# Mutating a nanobody against an archaeal ArsR family regulator

The target is an ArsR family transcriptional regulator, or possibly one domain of it, from a Candidatus Woesearchaeota archaeon.

Target sequence: MPKIGEKKIKKIKEEVLALLYDSPMNPLFTSKIADEIIRDEEFTLKILKELYTDGLINEIKTNQTGREFLARRKWTLKPTVYAQYKQLINH

Starting nanobody: QVQLQESGGGLVQPGGSLRLSCAASGTDYGPSNMGWYRQAPGKERELVASIDTDGSTDYAESVEGRFTISRDNVKNTLYLQMNSLKPEDTAMYYCRDYYYESWGQGTQVTVSS

Modelled complex:
Amino acid sequence: MPKIGEKKIKKIKEEVLALLYDSPMNPLFTSKIADEIIRDEEFTLKILKELYTDGLINEIKTNQTGREFLARRKWTLKPTVYAQYKQLINH
Amino acid sequence: QVQLQESGGGLVQPGGSLRLSCAASGTDYGPSNMGWYRQAPGKERELVASIDTDGSTDYAESVEGRFTISRDNVKNTLYLQMNSLKPEDTAMYYCRDYYYESWGQGTQVTVSS
């Protein structure tokens, strides 16, 4: 059963994208994003994976990444997405 | 801390080729998502190419088909092969490690007509 309506999910996704737009050169940890949107990390990771599947954001991890680093993944907008948003906002 | 050292820049004629290298070092360094950026005088630093840990690559439209990013995970070295160079490619080129948020000092590429 869905616990949050589709409209609320879309708004939460927009909040995440805005947060990442404000930090284009410095990827953010899942835990930091969760703190900023006031949600738990498991829910936040689900949102981030959906945005990743939609082709909007990149997942940043190391080659040493095992399962113990899942919560320490970092996220950033894809550069082409950032460029599009920057162009729209500045015009 | 992670240290990045670029090399391979220089002066080249239009249509020429260069290969940039970025050696990564540091305690417990493991390669992550990395990229090449460039900055021409008076312009913002812009992404040129990136590679993630599974080898997936992405390129700026202006360089796609001409530049190739690659990485040697044993040597912890990131490469940028630049072919068919144009005067517009003249810039300081920087190596970036996204996880450790490290930048190199840059290597100058000059394409003179």
């Amino acid at each position: 059963m869905p616990k949050i309506g589709e409209k609320k999910i879309k708004k939460i996704k927009e909040e995440v994208l805005a947060l990442l737009y404000d930090s284009p050169m410095n990827p953010l940890f899942t835990s930091k994003i969760a703190d900023e949107i006031i949600r738990d990390e498991e829910f936040t990771l689900k949102i981030l994976k959906e945005l990743y599947t939609d082709g909007l954001i990149n997942e940043i991890k190391t080659n040493q990444t095992g399962r113990e680093f899942l919560a320490r993944r970092k996220w950033t907008l894809k550069p082409t997405v950032y460029a599009q948003y920057k162009q729209l906002i500045n015009h | 801390q992670v240290q990045l050292q670029e090399s391979g820049g220089g002066l080249v004629q239009p249509g020429g080729s260069l290969r940039l290298s970025c050696a990564a070092s540091g305690t417990d360094y493991g390669p992550s998502n990395m990229g090449w950026y460039r900055q021409a005088p008076g312009k913002e630093r812009e992404l040129v190419a990136s590679i993630d840990t599974d080898g997936s690559t992405d390129y700026a439209e202006s360089v796609e088909g001409r530049f190739t990013i690659s990485r040697d995970n044993v040597k912890n070295t990131l490469y940028l092969q630049m072919n068919s160079l144009k005067p517009e490619d003249t810039a300081m080129y920087y190596c970036r490690d996204y996880y450790y948020e490290s930048w190199g000092q840059g290597t100058q590429v000059t394409v003179s007509s």

All structures and outcomes here are computed from models of the binding interface, not measured. Numbering runs sequentially along each chain, without an antibody scheme.

The nanobody starts with its CDR1 and CDR3 loops against the target's Glu59–Asn63 stretch. CDR3 also reaches the target's Met25–Pro27 loop and Lys74. From the framework, Tyr37 and Trp103 rest on target Met25, Leu47 meets Pro79, and Glu44 pairs with Lys86.

Each round mutates the template, meaning the best design so far, and is compared with it.

## Round 1: Y100S and E101V

In CDR3, Tyr100 lies against target Thr62, and Glu101 forms a salt bridge with target Lys74. Replacing them with serine and valine gives a variant that ranks lower, with no reliable pose. Losing the ring, the charge or both could be responsible.

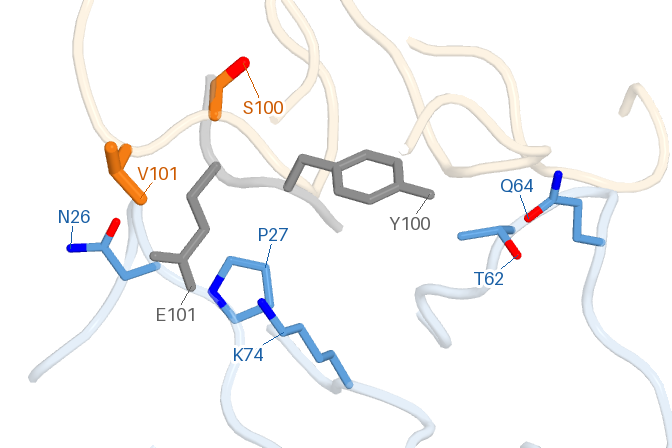
Y100S and E101V laid onto the template's pose near target Thr62 and Lys74, with old side chains gray, new ones orange and target residues blue. Only one of the repeated predictions is pictured each time, with dashes for its possible hydrogen bonds; a bond that most other predictions lack is treated as absent in the text.

## Round 2: N33T and D54S

Asn33 in CDR1 hydrogen-bonds to the backbone of target Glu59 and touches Ile60, while Asp54 in CDR2 has no lasting contact. With threonine and serine in their places, predicted affinity increases, and this becomes the template.

Thr33 keeps the Ile60 contact without the hydrogen bond, Ser54 stays free, and binder Thr53 leaves target Lys61. Threonine's methyl group may suit the nonpolar isoleucine, but neither mutation can be credited separately.

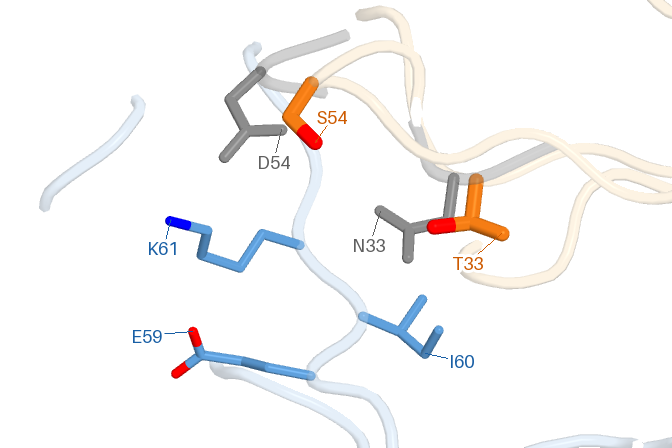
N33T and D54S, shown with target Glu59, Ile60 and Lys61.

## Round 3: Y99D and E101H

Tyr99 in CDR3 nestles among target Ile60, Lys61, Thr62, Arg72 and Lys74, with backbone-mediated hydrogen bonds to Arg72 and Lys74. Glu101 touches target Asn26 and pairs with Lys74. Aspartate and histidine here are predicted to weaken binding sharply.

The model cannot place the variant confidently. Removing a broad aromatic surface and a salt bridge together probably costs too much.

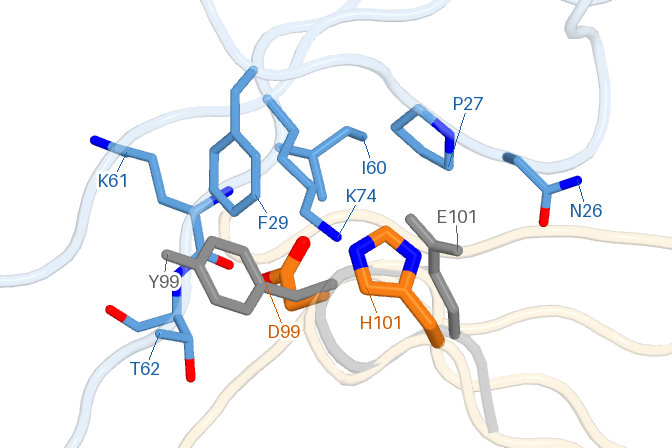
Y99D and E101H on the template's pose, near target Asn26, Ile60 and Lys74.

## Round 4: G30R and Y100W

The backbone of CDR1's Gly30 hydrogen-bonds to target Thr62. Tyr100 rests on that threonine and hydrogen-bonds to both it and Gln64. Enlarging the pair to arginine and tryptophan ranks far lower and leaves the pose uncertain. Either could crowd this target loop, and tryptophan also lacks tyrosine's hydroxyl.

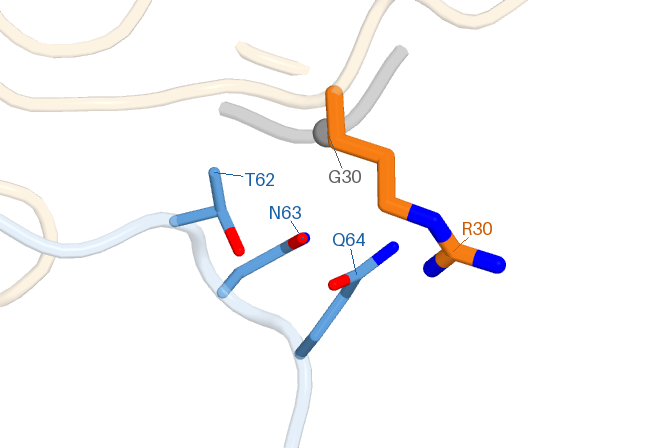
G30R beside target Thr62, Asn63 and Gln64.

## Round 5: Y29K

Tyr29 in CDR1, which has no persistent target contact, becomes lysine. Predicted affinity decreases greatly, and no dependable pose emerges. The contacts do not explain this.

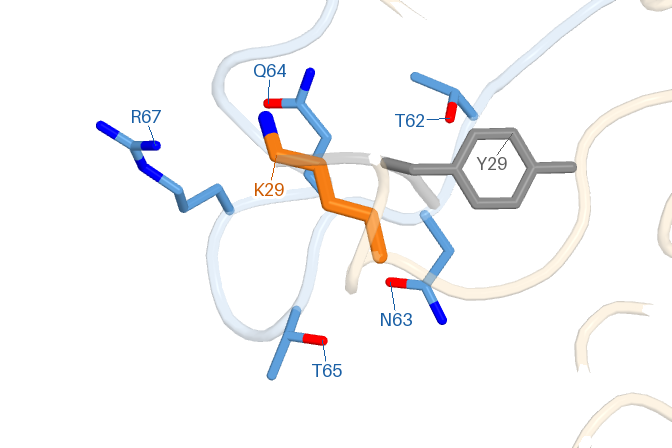
Y29K on the template's pose, near target Asn63, Gln64 and Arg67.

## Round 6: Y99N

Asparagine alone replaces Tyr99, the ring between target Ile60–Thr62, Arg72 and Lys74. The variant ranks much lower and has no convincing placement. This isolates the tyrosine's importance: a short amide probably cannot cover the isoleucine and the long aliphatic stems of the basic residues.

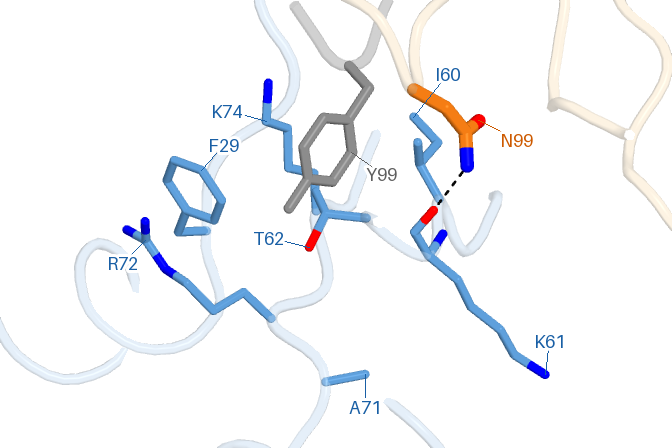
Y99N among target Ile60, Lys61, Thr62, Arg72 and Lys74.

## Round 7: S32G and Y99V

Ser32 in CDR1, which touches target Thr62, becomes glycine, while Tyr99 gives up its place by Ile60 and Lys74 to valine. Predicted affinity falls steeply, and the pose is unresolved. A small hydrophobic residue seems a poor substitute for the ring, although glycine may add to the loss by loosening CDR1.

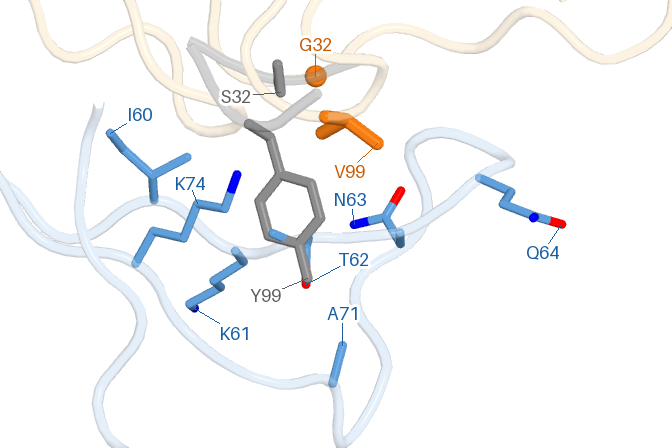
Y99V and S32G near target Ile60, Thr62 and Lys74.

## Round 8: S32L and E101S

Leucine replaces Ser32 next to target Thr62, and serine replaces Glu101, the partner of target Asn26 and Lys74. The combination is predicted to weaken binding.

Leu32 spreads across target Lys61–Asn63, and binder Tyr29 gains contacts with Thr62, Gln64 and Ala71. However, the salt bridge disappears, binder Gly30 and Pro31 lose their backbone hydrogen bonds, and Tyr37 leaves target Met25. The extra packing apparently cannot repay those losses.

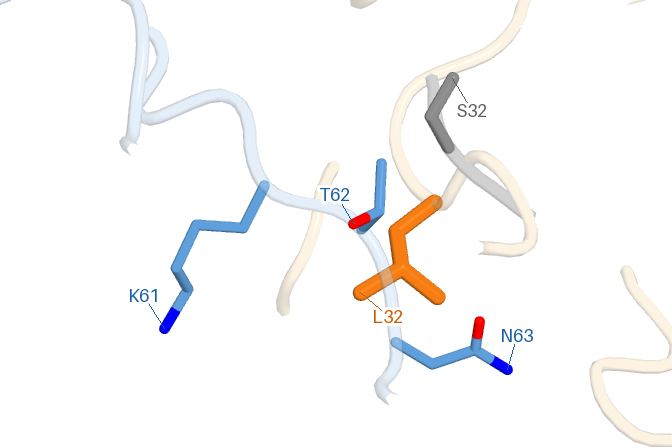
S32L with target Lys61, Thr62 and Asn63.

## Round 9: D58E and Y100H

Asp58 in CDR2 sits against target Pro79, and Tyr100 hydrogen-bonds to target Thr62 and Gln64. With glutamate and histidine at these positions, the design ranks lower.

Glu58 keeps Pro79 and adds a hydrogen bond to target Asn58, but His100 only grazes Thr62. The smaller ring's lost contacts are the likelier cause, though it is not tested alone.

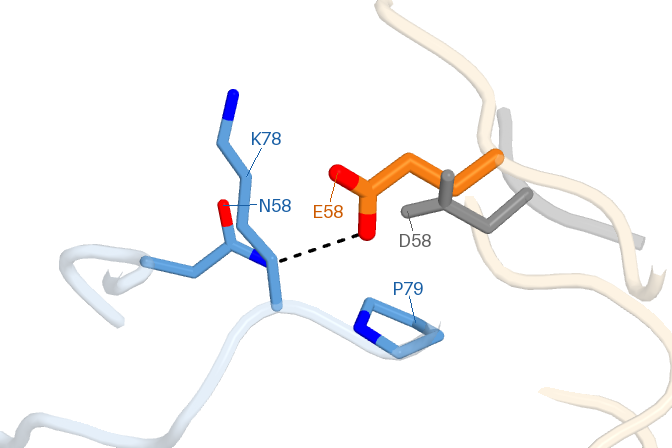
D58E near target Asn58, Lys78 and Pro79.

## Round 10: T33E and S56R

Thr33, which meets target Ile60, becomes glutamate, and the uninvolved Ser56 in CDR2 becomes arginine. Predicted affinity decreases substantially, with no trustworthy pose. A carboxylate may be unwelcome between the target's nonpolar Ile60 and acidic Glu59, but the arginine could also contribute.

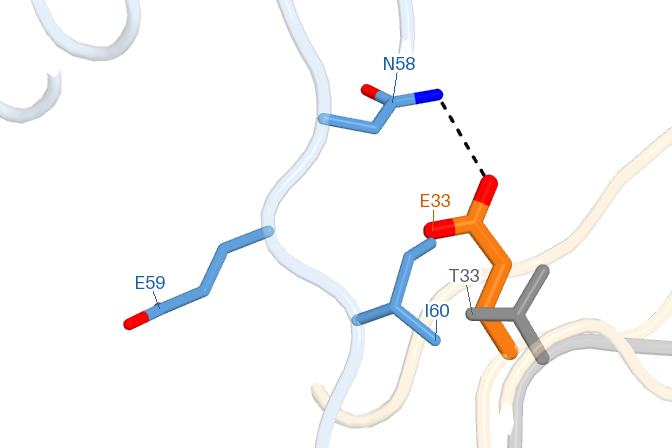
T33E beside target Asn58, Glu59 and Ile60.

## Round 11: R96Q

Arg96 in CDR3 hydrogen-bonds to target Asn26 and the backbone of Met25. Substituting glutamine is predicted to weaken binding severely, and the model finds no firm placement. Glutamine can donate hydrogen bonds too, but probably lacks the reach or charge this site needs.

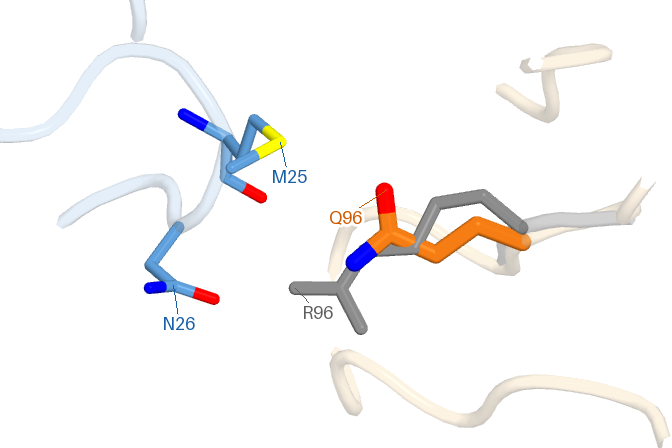
R96Q on the template's pose, beside target Met25 and Asn26.

## Round 12: T33D

Aspartate alone replaces Thr33 against target Ile60. This ranks far lower and yields no credible pose. Since the similarly sized asparagine is accommodated in the starting design, negative charge is a likelier problem than size, consistent with round 10.

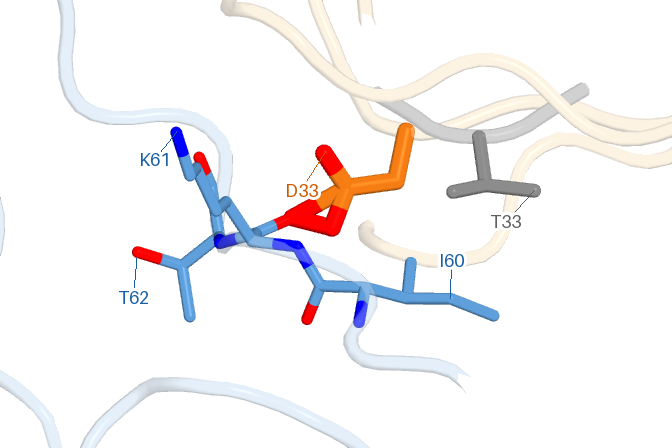
T33D with target Ile60, Lys61 and Thr62.

## Round 13: P31R

Pro31 in CDR1 touches target Asn63, and their backbones share a hydrogen bond. With arginine here, predicted affinity decreases and the pose becomes doubtful. Proline's rigidity may help hold the loop in shape for that bond.

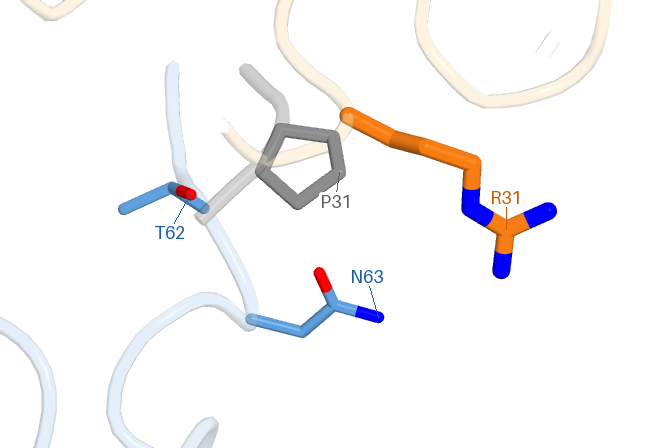
P31R near target Thr62 and Asn63.

## Round 14: Y98M

Tyr98 in CDR3, which lies against target Pro27 and Ile60, becomes methionine. The change is predicted to strengthen binding greatly, and the variant takes over as the template.

Met98 keeps only the Ile60 contact, but CDR1 rearranges its bonds: Ser32 now hydrogen-bonds to target Thr62, and Thr33 to the backbone of target Lys61. Hydrogen bonds from binder Gly30 and Tyr100 to Thr62, and from Arg96 to Asn26, are lost. A slimmer, flexible side chain may let CDR1 settle better against the target strand.

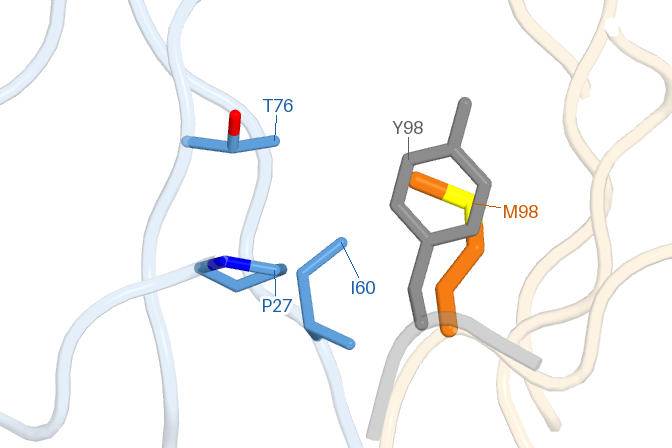
Y98M among target Pro27, Ile60 and Thr76.

## Round 15: D58K and Y99D

Binder Asp58 now hydrogen-bonds to target Asn58, touches Pro79 and forms a salt bridge with Lys78. Tyr99 still spans target Ile60 to Lys74. Changing them to lysine and aspartate ranks much lower, without a reliable pose. Losing the ring could suffice, and facing Lys78 with another positive charge probably adds repulsion.

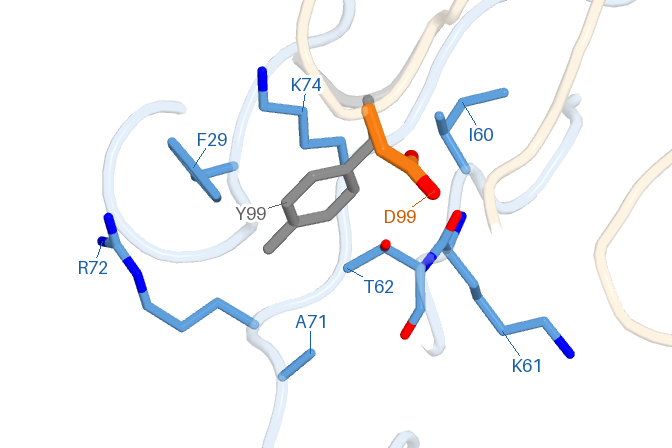
Y99D on the template's pose, among target Ile60, Thr62, Arg72 and Lys74.

## Round 16: Y29K and Y59R

Tyr29, still without a steady partner, becomes lysine. Tyr59 in CDR2, which only brushes target Pro79 and Thr80, becomes arginine. Predicted affinity increases, so both mutations join the template.

Lys29 reaches target Gln64, while Arg59 remains peripheral. Binder Asp58 loses its packing against Lys78 but keeps the salt bridge. Y29K fares very differently from round 5, so its effect appears to depend on context, whether Met98, Arg59 or both. Neither mutation can claim the gain alone.

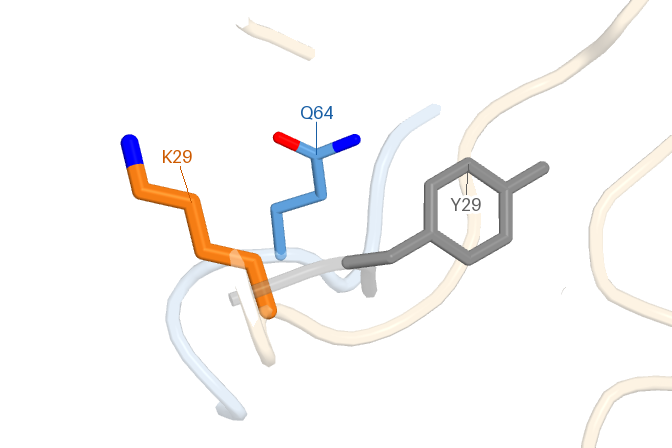
Y29K next to target Gln64.

## Round 17: G30T

Gly30, now in only faint contact with target Asn63 and Gln64, becomes threonine. Predicted affinity is essentially unchanged, and the template keeps glycine. Thr30 rests against Asn63, so a small side chain seems to fit without adding much.

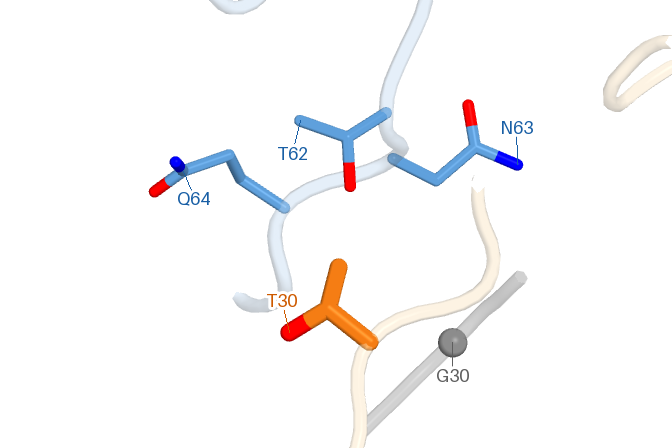
G30T beside target Thr62, Asn63 and Gln64.

## Round 18: G30N and D97Y

Asparagine replaces Gly30 at the edge of target Asn63 and Gln64, and tyrosine replaces Asp97, a CDR3 residue hydrogen-bonded to Gln64. The pair is predicted to weaken binding markedly.

The pose shifts, Asn30 hardly meets Asn63, and Tyr97 finds no stable partner. Binder Thr53 and Tyr100 lose their packing on target Thr62, and Glu101 its hydrogen bond to Asn26. Trading a small hydrogen-bond acceptor for a bulky ring is a plausible cause, though Asn30 cannot be excluded.

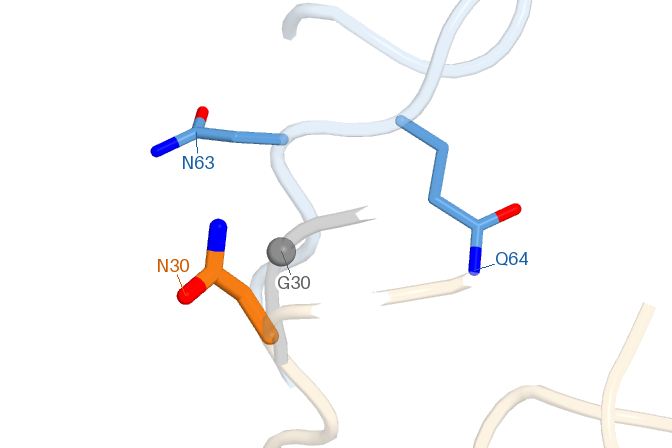
G30N near target Asn63 and Gln64.

## Round 19: G30R

Arginine alone replaces Gly30 at its light contact with target Asn63 and Gln64. The variant ranks far lower and cannot be placed with confidence. Given that threonine fits, arginine's length or charge is the probable obstacle.

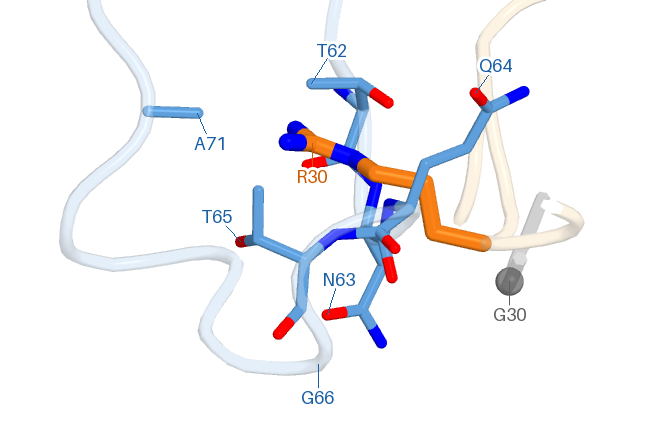
G30R on the template's pose, near target Thr62, Asn63 and Gln64.

## What this target wants from a binder

The best design is the round 16 template, carrying Y29K, N33T, D54S, Y59R and Y98M. It ranks far higher than the start, and its interface is predicted with confidence.

Final nanobody: QVQLQESGGGLVQPGGSLRLSCAASGTDKGPSTMGWYRQAPGKERELVASIDTSGSTDRAESVEGRFTISRDNVKNTLYLQMNSLKPEDTAMYYCRDMYYESWGQGTQVTVSS

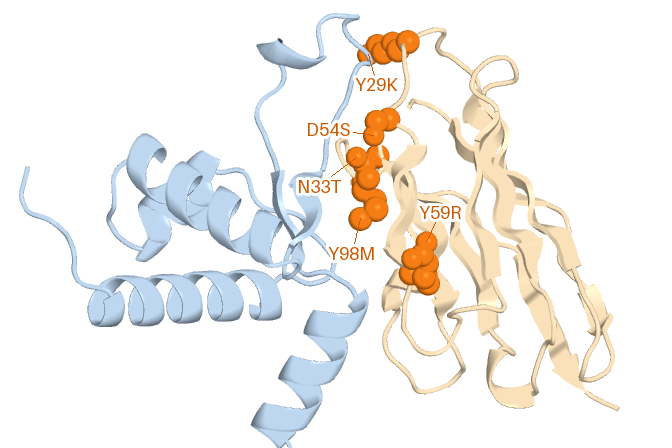
The whole final complex, with the target pale blue, the binder pale orange and side chains that differ from the start as orange spheres.

The predictions favor a binder that grips the target's Ile60–Gln64 stretch with both CDR1 and CDR3. In CDR3, they favor tyrosine at 99, covering target Ile60–Thr62, Arg72 and Lys74, and flexible, hydrophobic methionine at 98 against Ile60. Arginine is preferred at 96 for the backbone of target Met25. Evidence from paired mutations also supports keeping Asp97 and Tyr100 by target Gln64, and acids at 58 and 101 opposite target Lys78 and Lys74.

In CDR1, the models favor compact, uncharged residues: glycine or threonine at 30, proline at 31, serine at 32 and threonine at 33, with the last three hydrogen-bonding along target Lys61–Gln64. Framework residues Tyr37, Arg45 and Trp103 pack around target Met25, and Leu47 meets Pro79, although none of these is varied here.

The predictions argue against small replacements for Tyr99, acids at 33, arginine at 30 or 31, and glutamine at 96. Lysine at 29 is favored only alongside Met98 and Arg59, so a mutation is best judged in the design that will carry it.